# Antibody Fv variants against a TGS domain-containing protein

The target was a TGS domain-containing protein from Desulfuromonadia.

Target sequence: MQVRVKLVGVFKIDRFRQEMCDYPEGITVMEVARQLGLSEKILGIALINGVHSGFDSILQDGDDLTLMPILEGG

Starting Fv, numbered sequentially along each chain: VH: EVQLVESGGGLVQPGGSLRLSCSASGFIFKYFYMHWVRQVPGKGLVWISFTSGSGDEIAYADSVRGRFIISRDNAKNTLYLEMNNLRGEDTAVYYCARYNDYEYDWGQGTLVTVSS VL: DIQLTQSPDSLAVSLGERATINCKSSQSLYSEDVKLNLLNWYQQRPGQPPRLLIHWGSNRASGVPDRFSGSGFGTDFTLTITSLQAEDVAIYYCQQFLSYPRTFGQGTKLEIK

Computed backbone of the complex, before any changes:
């Protein structure tokens, strides 16, 4: 199934800003984050189709997923 | 476990060509920018080139632009550097590298020696 | 291109003492977009690839001893090694990743006095 994935902040460095990604049906937001190699320590907010969602949420074909870090001041 | 293994280095004459390979494992290769970085023995690290995950965005350091060609094969999880018109200043250890939020993962490097 | 200048080029420090290495950038490395200083410090021991010590100017990487610390903001950054140990003999590099080309400082060689 296809998901449009948008990465915000440090997550886009040496990855991408936005891509159409192919995933197995039934994949969760956390599983997508792990496949992208995102650090769980700073994984903060997920939006599915603009709606704040939990990391255990299951993605559907055609979903827009946005992943944002939570950063403490540097 | 992330592993990057460079190969293809060796001795070559000035004006010659070499093709370096980097075999990647332990991560989903196609989602990451990949880099070549070199180090002249006894000197500092110098970034050479990157390619985006899809291969659509590519950049080179001025010292190699027009002579070196970076490419990738996402089906084989392999990064390449085609080096043409080699010069003495290209003598270095060449590292394959990936950045992941906190750290670069580096290969062990492959030595290229350009000598007559 | 962003140029990074380290000082000193080399230094010799007695065991147990403090070493201080500076990195100066030709442009601010603070990104408003990500709200971080995009500067890393690396250690390279002889015959080894570089090892990350500090990321984002001041954050110690996993497994790096407490005697390593980073500080600074914008254009001026400092790596400090306290209680210097024999295994700290290496070349140290700063590196920016705010823009391409990614650039490194020229390196600072640390030796035991």
């Amino acid at each position: 199934m296809q998901v449009r994935v948008k990465l915000v902040g440090v997550f886009k460095i040496d990855r991408f800003r936005q891509e159409m990604c192919d995933y197995p049906e039934g994949i969760t937001v956390m599983e997508v984050a792990r496949q992208l190699g995102l650090s769980e320590k700073i994984l903060g907010i997920a939006l599915i189709n603009g709606v704040h969602s939990g990391f255990d949420s299951i993605l559907q074909d055609g979903d827009d997923l946005t992943l944002m870090p939570i950063l403490e001041g540097g | 476990e992330v592993q990057l293994v460079e190969s293809g280095g060796g001795l070559v004459q000035p004006g010659g060509s070499l093709r370096l390979s980097c075999s990647a494992s332990g991560f989903i290769f196609k989602y990451f920018y990949m880099h070549w970085v070199r180090q002249v023995p006894g000197k500092g690290l110098v970034w050479i080139s990157f390619t985006s995950g899809s291969g659509d965005e590519i950049a080179y350091a001025d010292s190699v632009r027009g002579r070196f060609i970076i490419s990738r094969d996402n089906a084989k999880n392999t990064l390449y550097l085609e080096m043409n018109n080699l010069r003495g200043e290209d003598t270095a250890v060449y590292y394959c590298a990936r950045y992941n939020d906190y750290e670069y993962d580096w290969g062990q490097g492959t030595l290229v020696t350009v000598s007559s | 291109d962003i140029q990074l200048t380290q000082s000193p080029d080399s230094l010799a420090v007695s065991l147990g003492e403090r070493a201080t290495i500076n990195c100066k950038s030709s442009q601010s490395l603070y990104s408003e977009d990500v709200k971080l200083n995009l500067l890393n410090w690396y250690q390279q021991r002889p015959g080894q690839p570089p090892r990350l010590l500090i990321h984002w100017g001041s954050n110690r990487a996993s497994g790096v001893p407490d005697r390593f610390s980073g500080s600074g903001f914008g254009t001026d950054f400092t790596l400090t090694i306290t209680s210097l140990q024999a295994e700290d003999v290496a070349i140290y590099y700063c590196q920016q990743f705010l823009s391409y080309p990614r650039t490194f400082g020229q390196g600072t060689k640390l030796e035991i006095k």

All structures and outcomes were computed rather than measured, so real binding may differ.

## Light-chain contacts with target K12 and I13

The first variant changed F to K at light position 97, where the ring lay against target I13. It came out behind the starting design, the initial reference, in the prediction. No reliable pose was obtained, but a charged side chain probably suited this hydrophobic contact poorly.

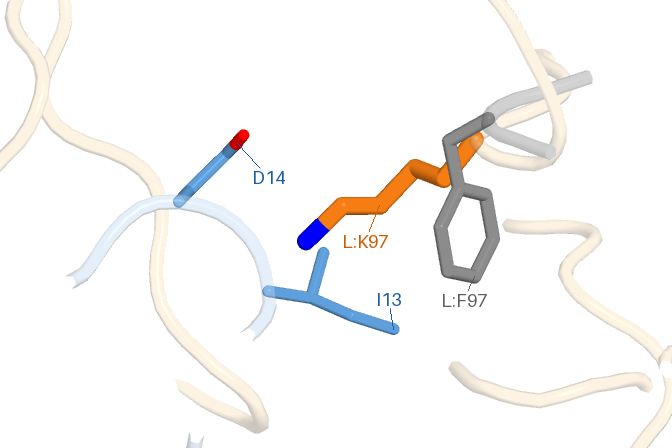
F (gray) to K (orange) at light position 97, with target I13 and D14 (blue). Dashes in these pictures mark polar contacts in a single prediction; a bond that most other predictions lack is treated as absent in the text.

Light D33 formed a salt bridge with target K12. Changing D to E at this position left predicted binding about the same, and the reference stood. Glutamate kept the bridge, suggesting that the flexible lysine could reach an acid of either length.

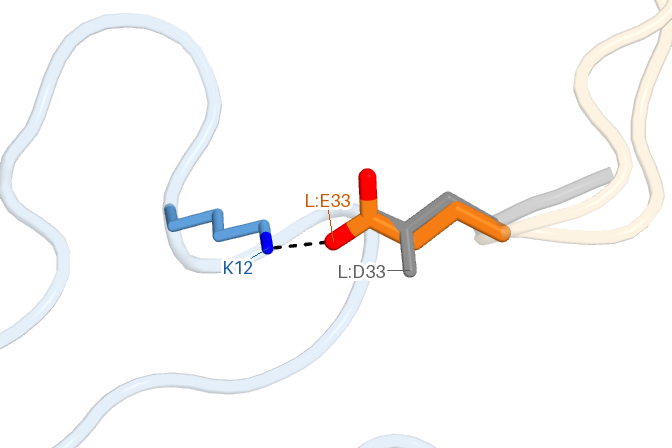
D to E at light position 33, with target K12.

## CDR-H3 and CDR-L1

The edit Y to I at heavy position 102 replaced a residue that rested on target S39 and hydrogen-bonded to it. The modelled interface improved, and this variant became the reference. Isoleucine contacted target K41 and I42, and heavy E103 gained a salt bridge to K41, although some contacts with target D14 and L36 lapsed. An aliphatic side chain may have fitted the nonpolar parts of this target helix better.

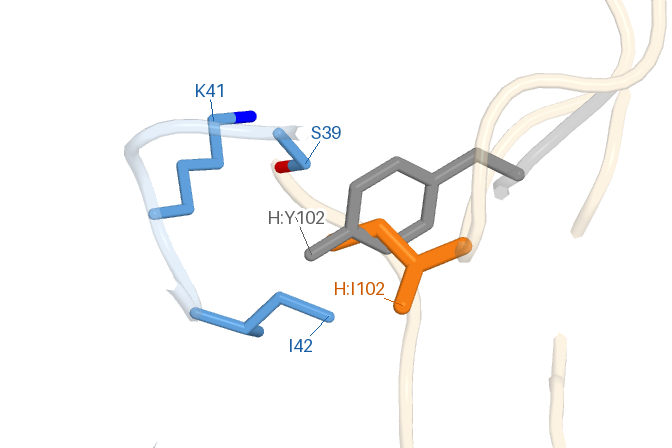
Y to I at heavy position 102, with target S39, K41 and I42.

Next came L to V at light position 29, which had no persistent contact with the target. The result was a predicted gain, and the edit was carried forward. Valine made no lasting contact either. Elsewhere, heavy H35 regained a hydrogen bond to target D14, and heavy Y31 and Y33 met target L36 and R15, respectively, while the heavy E103 bridge and the contact of heavy I102 with target I42 disappeared. The benefit was presumably indirect, perhaps through loop positioning.

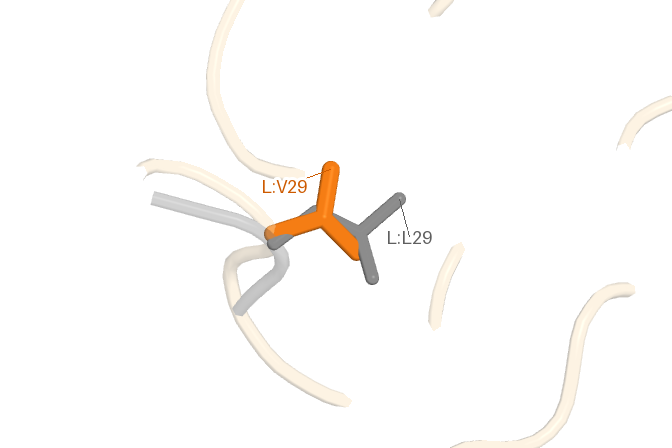
L to V at light position 29, with no target residue near enough to show.

Heavy N100 hydrogen-bonded to target R15 and the backbone of target G37. Changing N to Y here was computed to be unfavorable. Tyrosine leaned on G37 without those bonds, suggesting that bulk could not replace a well-placed amide.

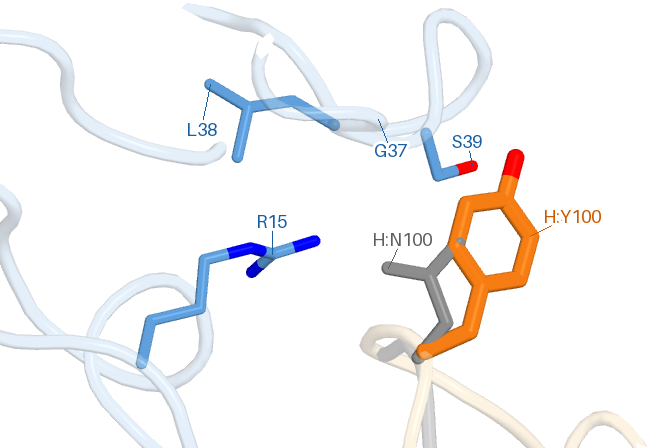
N to Y at heavy position 100, with target R15, G37, L38 and S39.

At light position 36, L to Y replaced a side chain touching target V10 and L71. This variant came out behind in the prediction. Tyrosine exchanged those contacts for a hydrogen bond to the backbone of target I70, and light W56 lost touch with target L71. The new bond apparently did not repay the lost hydrophobic packing.

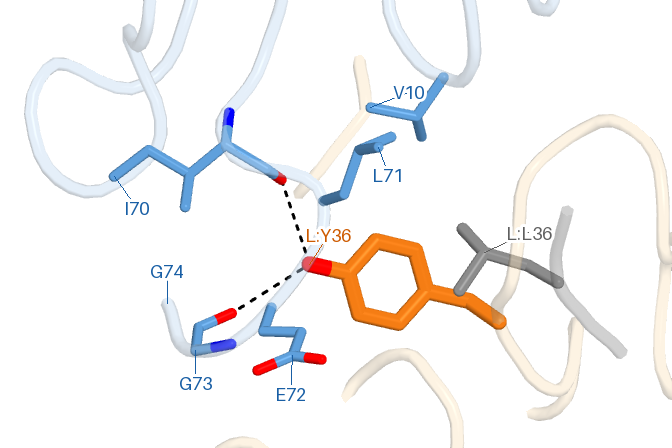
L to Y at light position 36, with target V10 and I70 through G74.

## Around target D14 and R15

The edit D to N at heavy position 101 neutralized a residue that formed a salt bridge with target R15, hydrogen-bonded to the target S39 backbone and touched target F11 and I42. A large predicted loss followed. Asparagine still reached target F11 and S39 but no longer engaged R15, and heavy N100 lost its bonds to target R15 and G37. Target R15 also lay near the like-charged heavy R98. Leaving the target arginine without these polar partners was the likely cost.

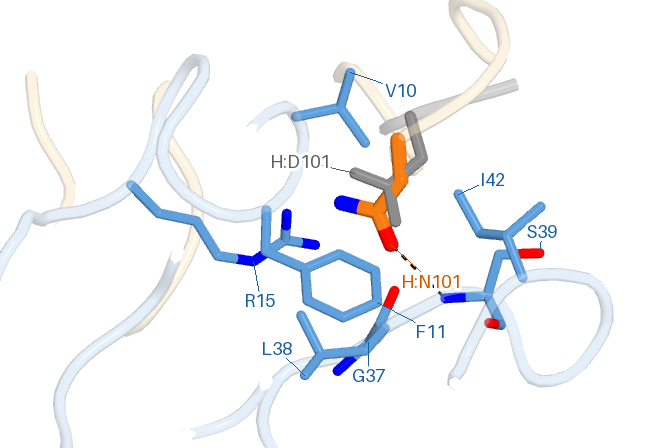
D to N at heavy position 101, with target residues including F11, R15, L38 and S39.

Light R102 made a salt bridge with target D14. Changing R to K at this position was predicted to diminish binding. The bridge survived, although heavy N100 lost its bond to target R15 and heavy I102 left target S39. The contacts gave no clear explanation, but arginine's broad, planar head may have held the acid better.

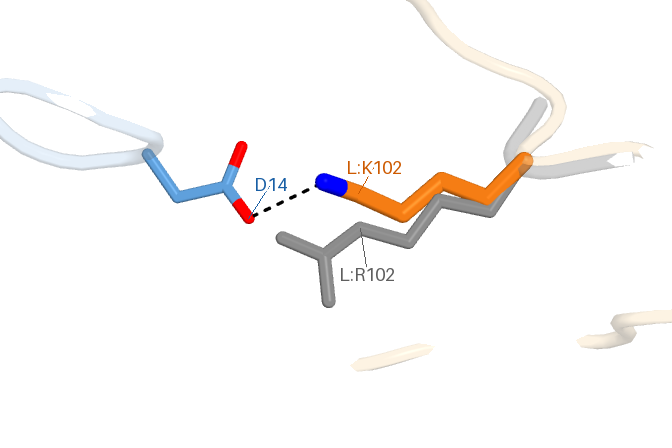
R to K at light position 102, with target D14 and the old binder superposed on the new pose.

At heavy position 32, F to W enlarged a ring that only grazed target D14, R15, L36 and G37. The prediction was essentially unchanged, and phenylalanine stayed. Tryptophan settled against target R15 and L36, but heavy Y33 and N100 lost contact with R15, and heavy I28 with target Q35. Gains and losses may have cancelled.

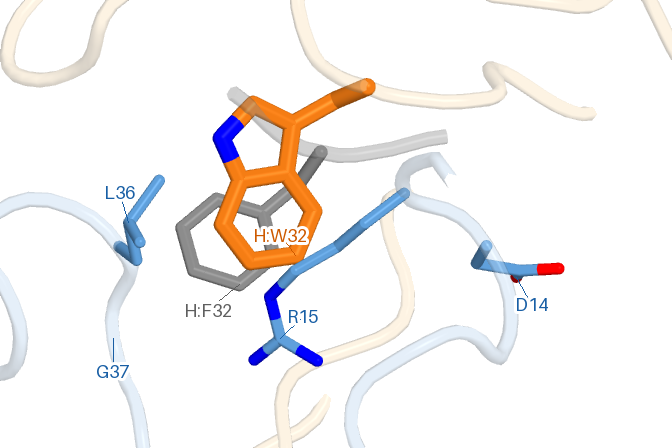
F to W at heavy position 32, with target D14, R15, L36 and G37.

Another variant changed Y to H at heavy position 99, where tyrosine covered target I13 and D14. The modelled interface deteriorated. Histidine hydrogen-bonded to D14 but gave up I13, while heavy N100 and D101 lost their bonds to the target backbone. The larger ring probably both supplied packing and helped seat the loop.

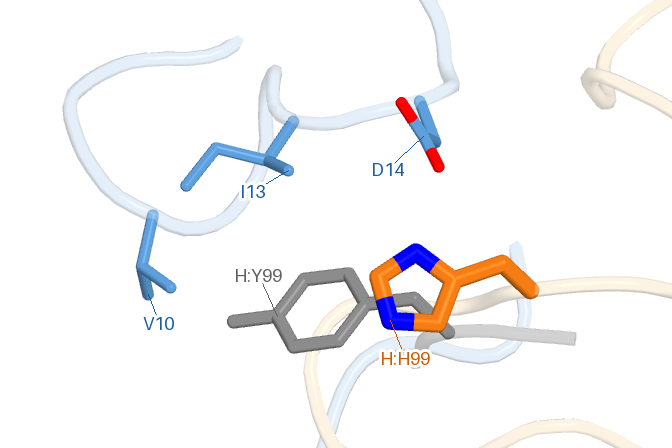
Y to H at heavy position 99, with target V10, I13 and D14.

Heavy Y33 lay against target D14 and R15 and shared a backbone-to-backbone hydrogen bond with D14. Changing Y to E here was computed to be strongly unfavorable. The complex could not be modelled with confidence, so the new contacts were unknown. Removing the ring and placing a negative charge beside target D14 were plausible causes.

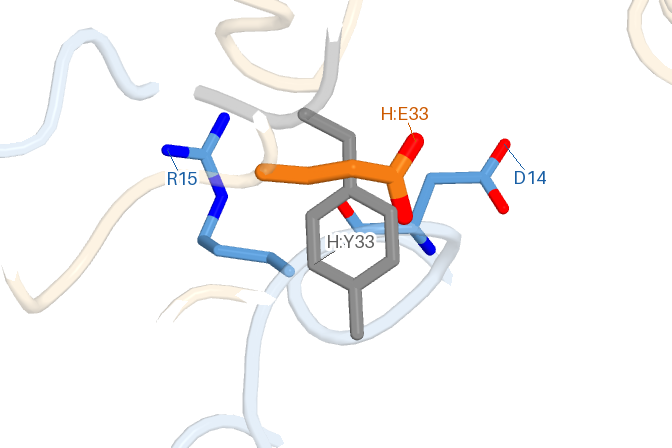
Y to E at heavy position 33, with target D14 and R15.

The edit N to D at heavy position 100 put an acid in place of the amide bonded to target R15 and G37. It produced a predicted loss. Despite its complementary charge, aspartate only brushed target R15, along with S39. As with tyrosine, the G37 bond vanished, suggesting that the site favored a compact group able to donate as well as accept hydrogen bonds.

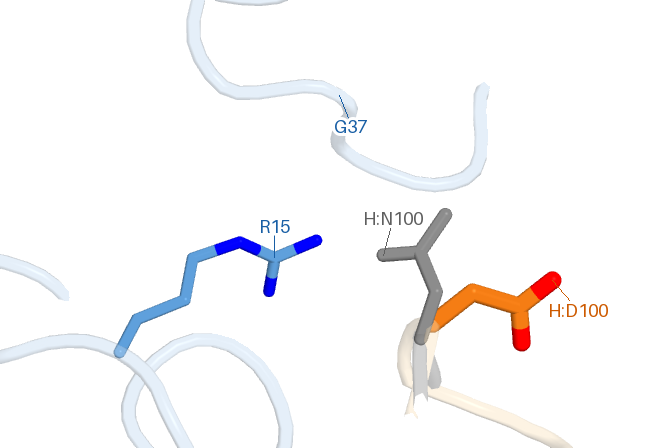
N to D at heavy position 100, with target R15 and G37.

## Around target V10, I13 and I42

Heavy I102, which touched target S39 in the reference, was changed from I to L. The two designs came out about level in the prediction, and isoleucine was retained. Leucine reached target K41 and I42, as isoleucine had at first, so either aliphatic shape seemed acceptable.

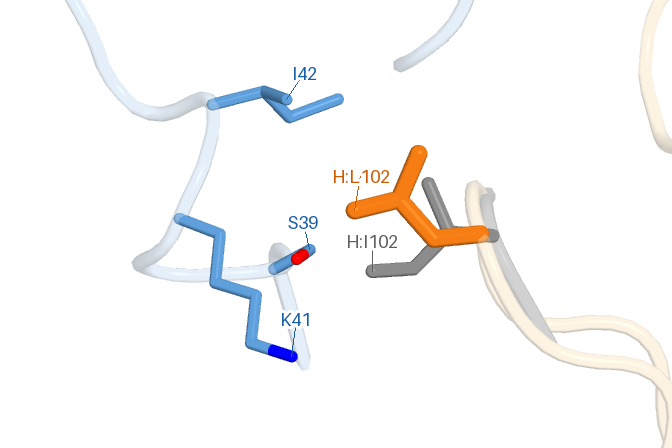
I to L at heavy position 102, with target S39, K41 and I42.

At light position 56, W to I replaced a ring spanning target V10, I42 and L71. The edit was predicted to diminish binding. Isoleucine kept only L71 and was probably too small to cover this hydrophobic patch.

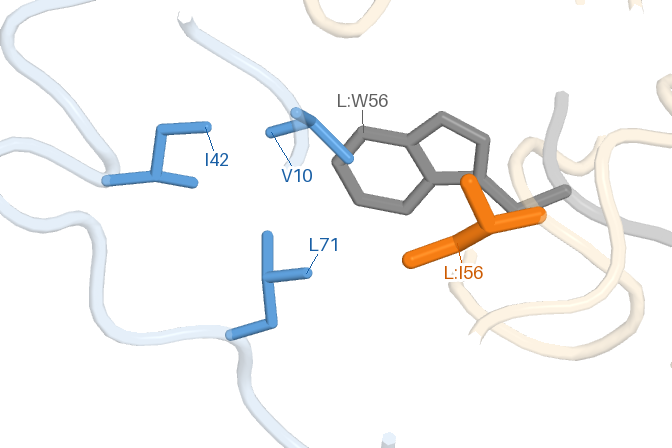
W to I at light position 56, with target V10, I42 and L71.

The edit F to I at light position 97 exchanged the ring on target I13 for a branched side chain. The modelled interface deteriorated. Isoleucine made no consistent target contact, and light V34 also lost target I13. Together with the lysine variant, this suggested that the position needed the ring's reach as well as its hydrophobicity.

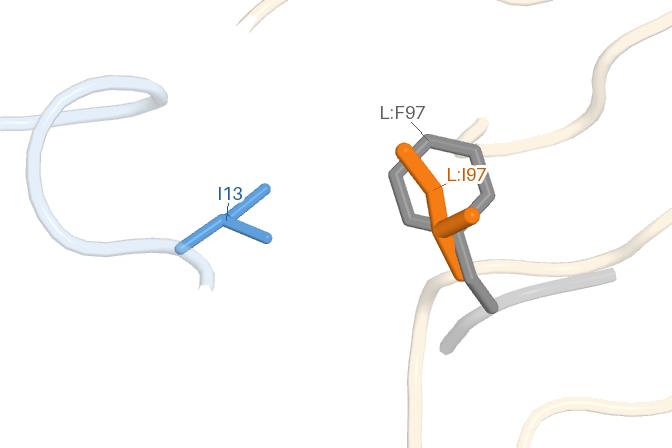
F to I at light position 97, with target I13.

At heavy position 101, D to T replaced the acid that paired with target R15, bonded to the target S39 backbone and touched target F11 and I42. This was predicted to boost binding greatly, and the variant became the reference. Threonine gave up the salt bridge and the S39 bond, but hydrogen-bonded to R15 and extended its packing to target V10. Heavy N100 kept its bonds, and heavy I102 returned to target I42. The contrast with asparagine suggested that the charge was dispensable if the side chain still engaged R15 and fitted its hydrophobic surroundings.

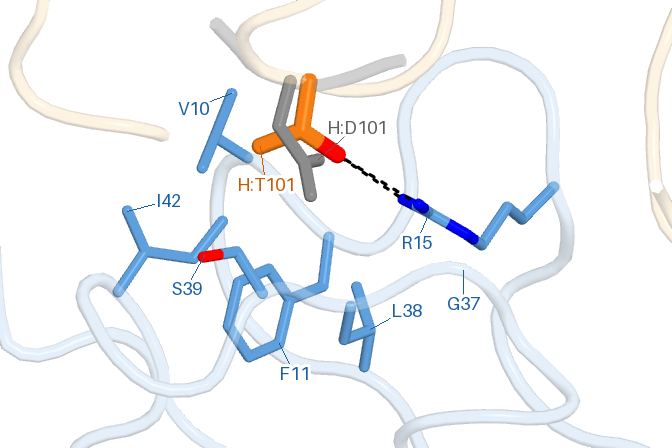
D to T at heavy position 101, with target residues including V10, F11, R15 and I42.

## The whole interface

The best design combined Y to I at heavy position 102, L to V at light position 29 and D to T at heavy position 101. It came out far ahead of the start in the prediction, with a confidently modelled interface.

Final Fv: VH: EVQLVESGGGLVQPGGSLRLSCSASGFIFKYFYMHWVRQVPGKGLVWISFTSGSGDEIAYADSVRGRFIISRDNAKNTLYLEMNNLRGEDTAVYYCARYNTIEYDWGQGTLVTVSS VL: DIQLTQSPDSLAVSLGERATINCKSSQSVYSEDVKLNLLNWYQQRPGQPPRLLIHWGSNRASGVPDRFSGSGFGTDFTLTITSLQAEDVAIYYCQQFLSYPRTFGQGTKLEIK

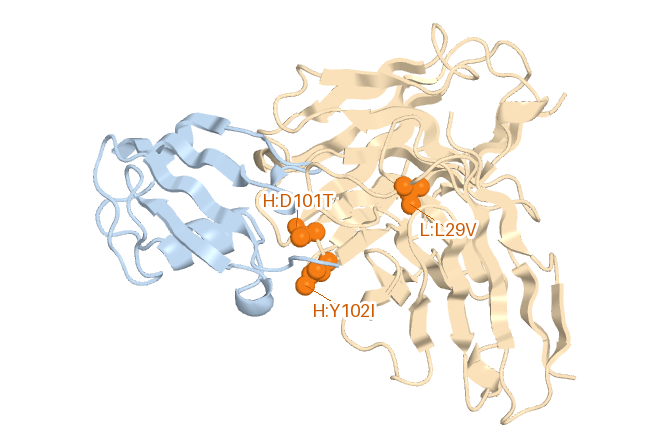
The final complex, with the target pale blue, the binder pale orange and side chains differing from the start as orange spheres.

The predictions favored precise polar contacts around target D14 and R15. Heavy Y33, H35 and Y99 and light R102 surrounded D14, while the amide of heavy N100 and the small, neutral heavy T101 engaged R15. Either acid at light position 33 served target K12.

On the hydrophobic surface, they favored large rings at light position 56, by target V10, and at light 97 and heavy 99, by target I13. Aliphatic residues were preferred over tyrosine at heavy 102 and light 36, and valine over leucine at light 29, away from direct contact. The edits to avoid, by these predictions, were shrinking those rings, placing acids at heavy 33 or 100, tyrosine at heavy 100, and the seemingly conservative asparagine at heavy 101 or lysine at light 102.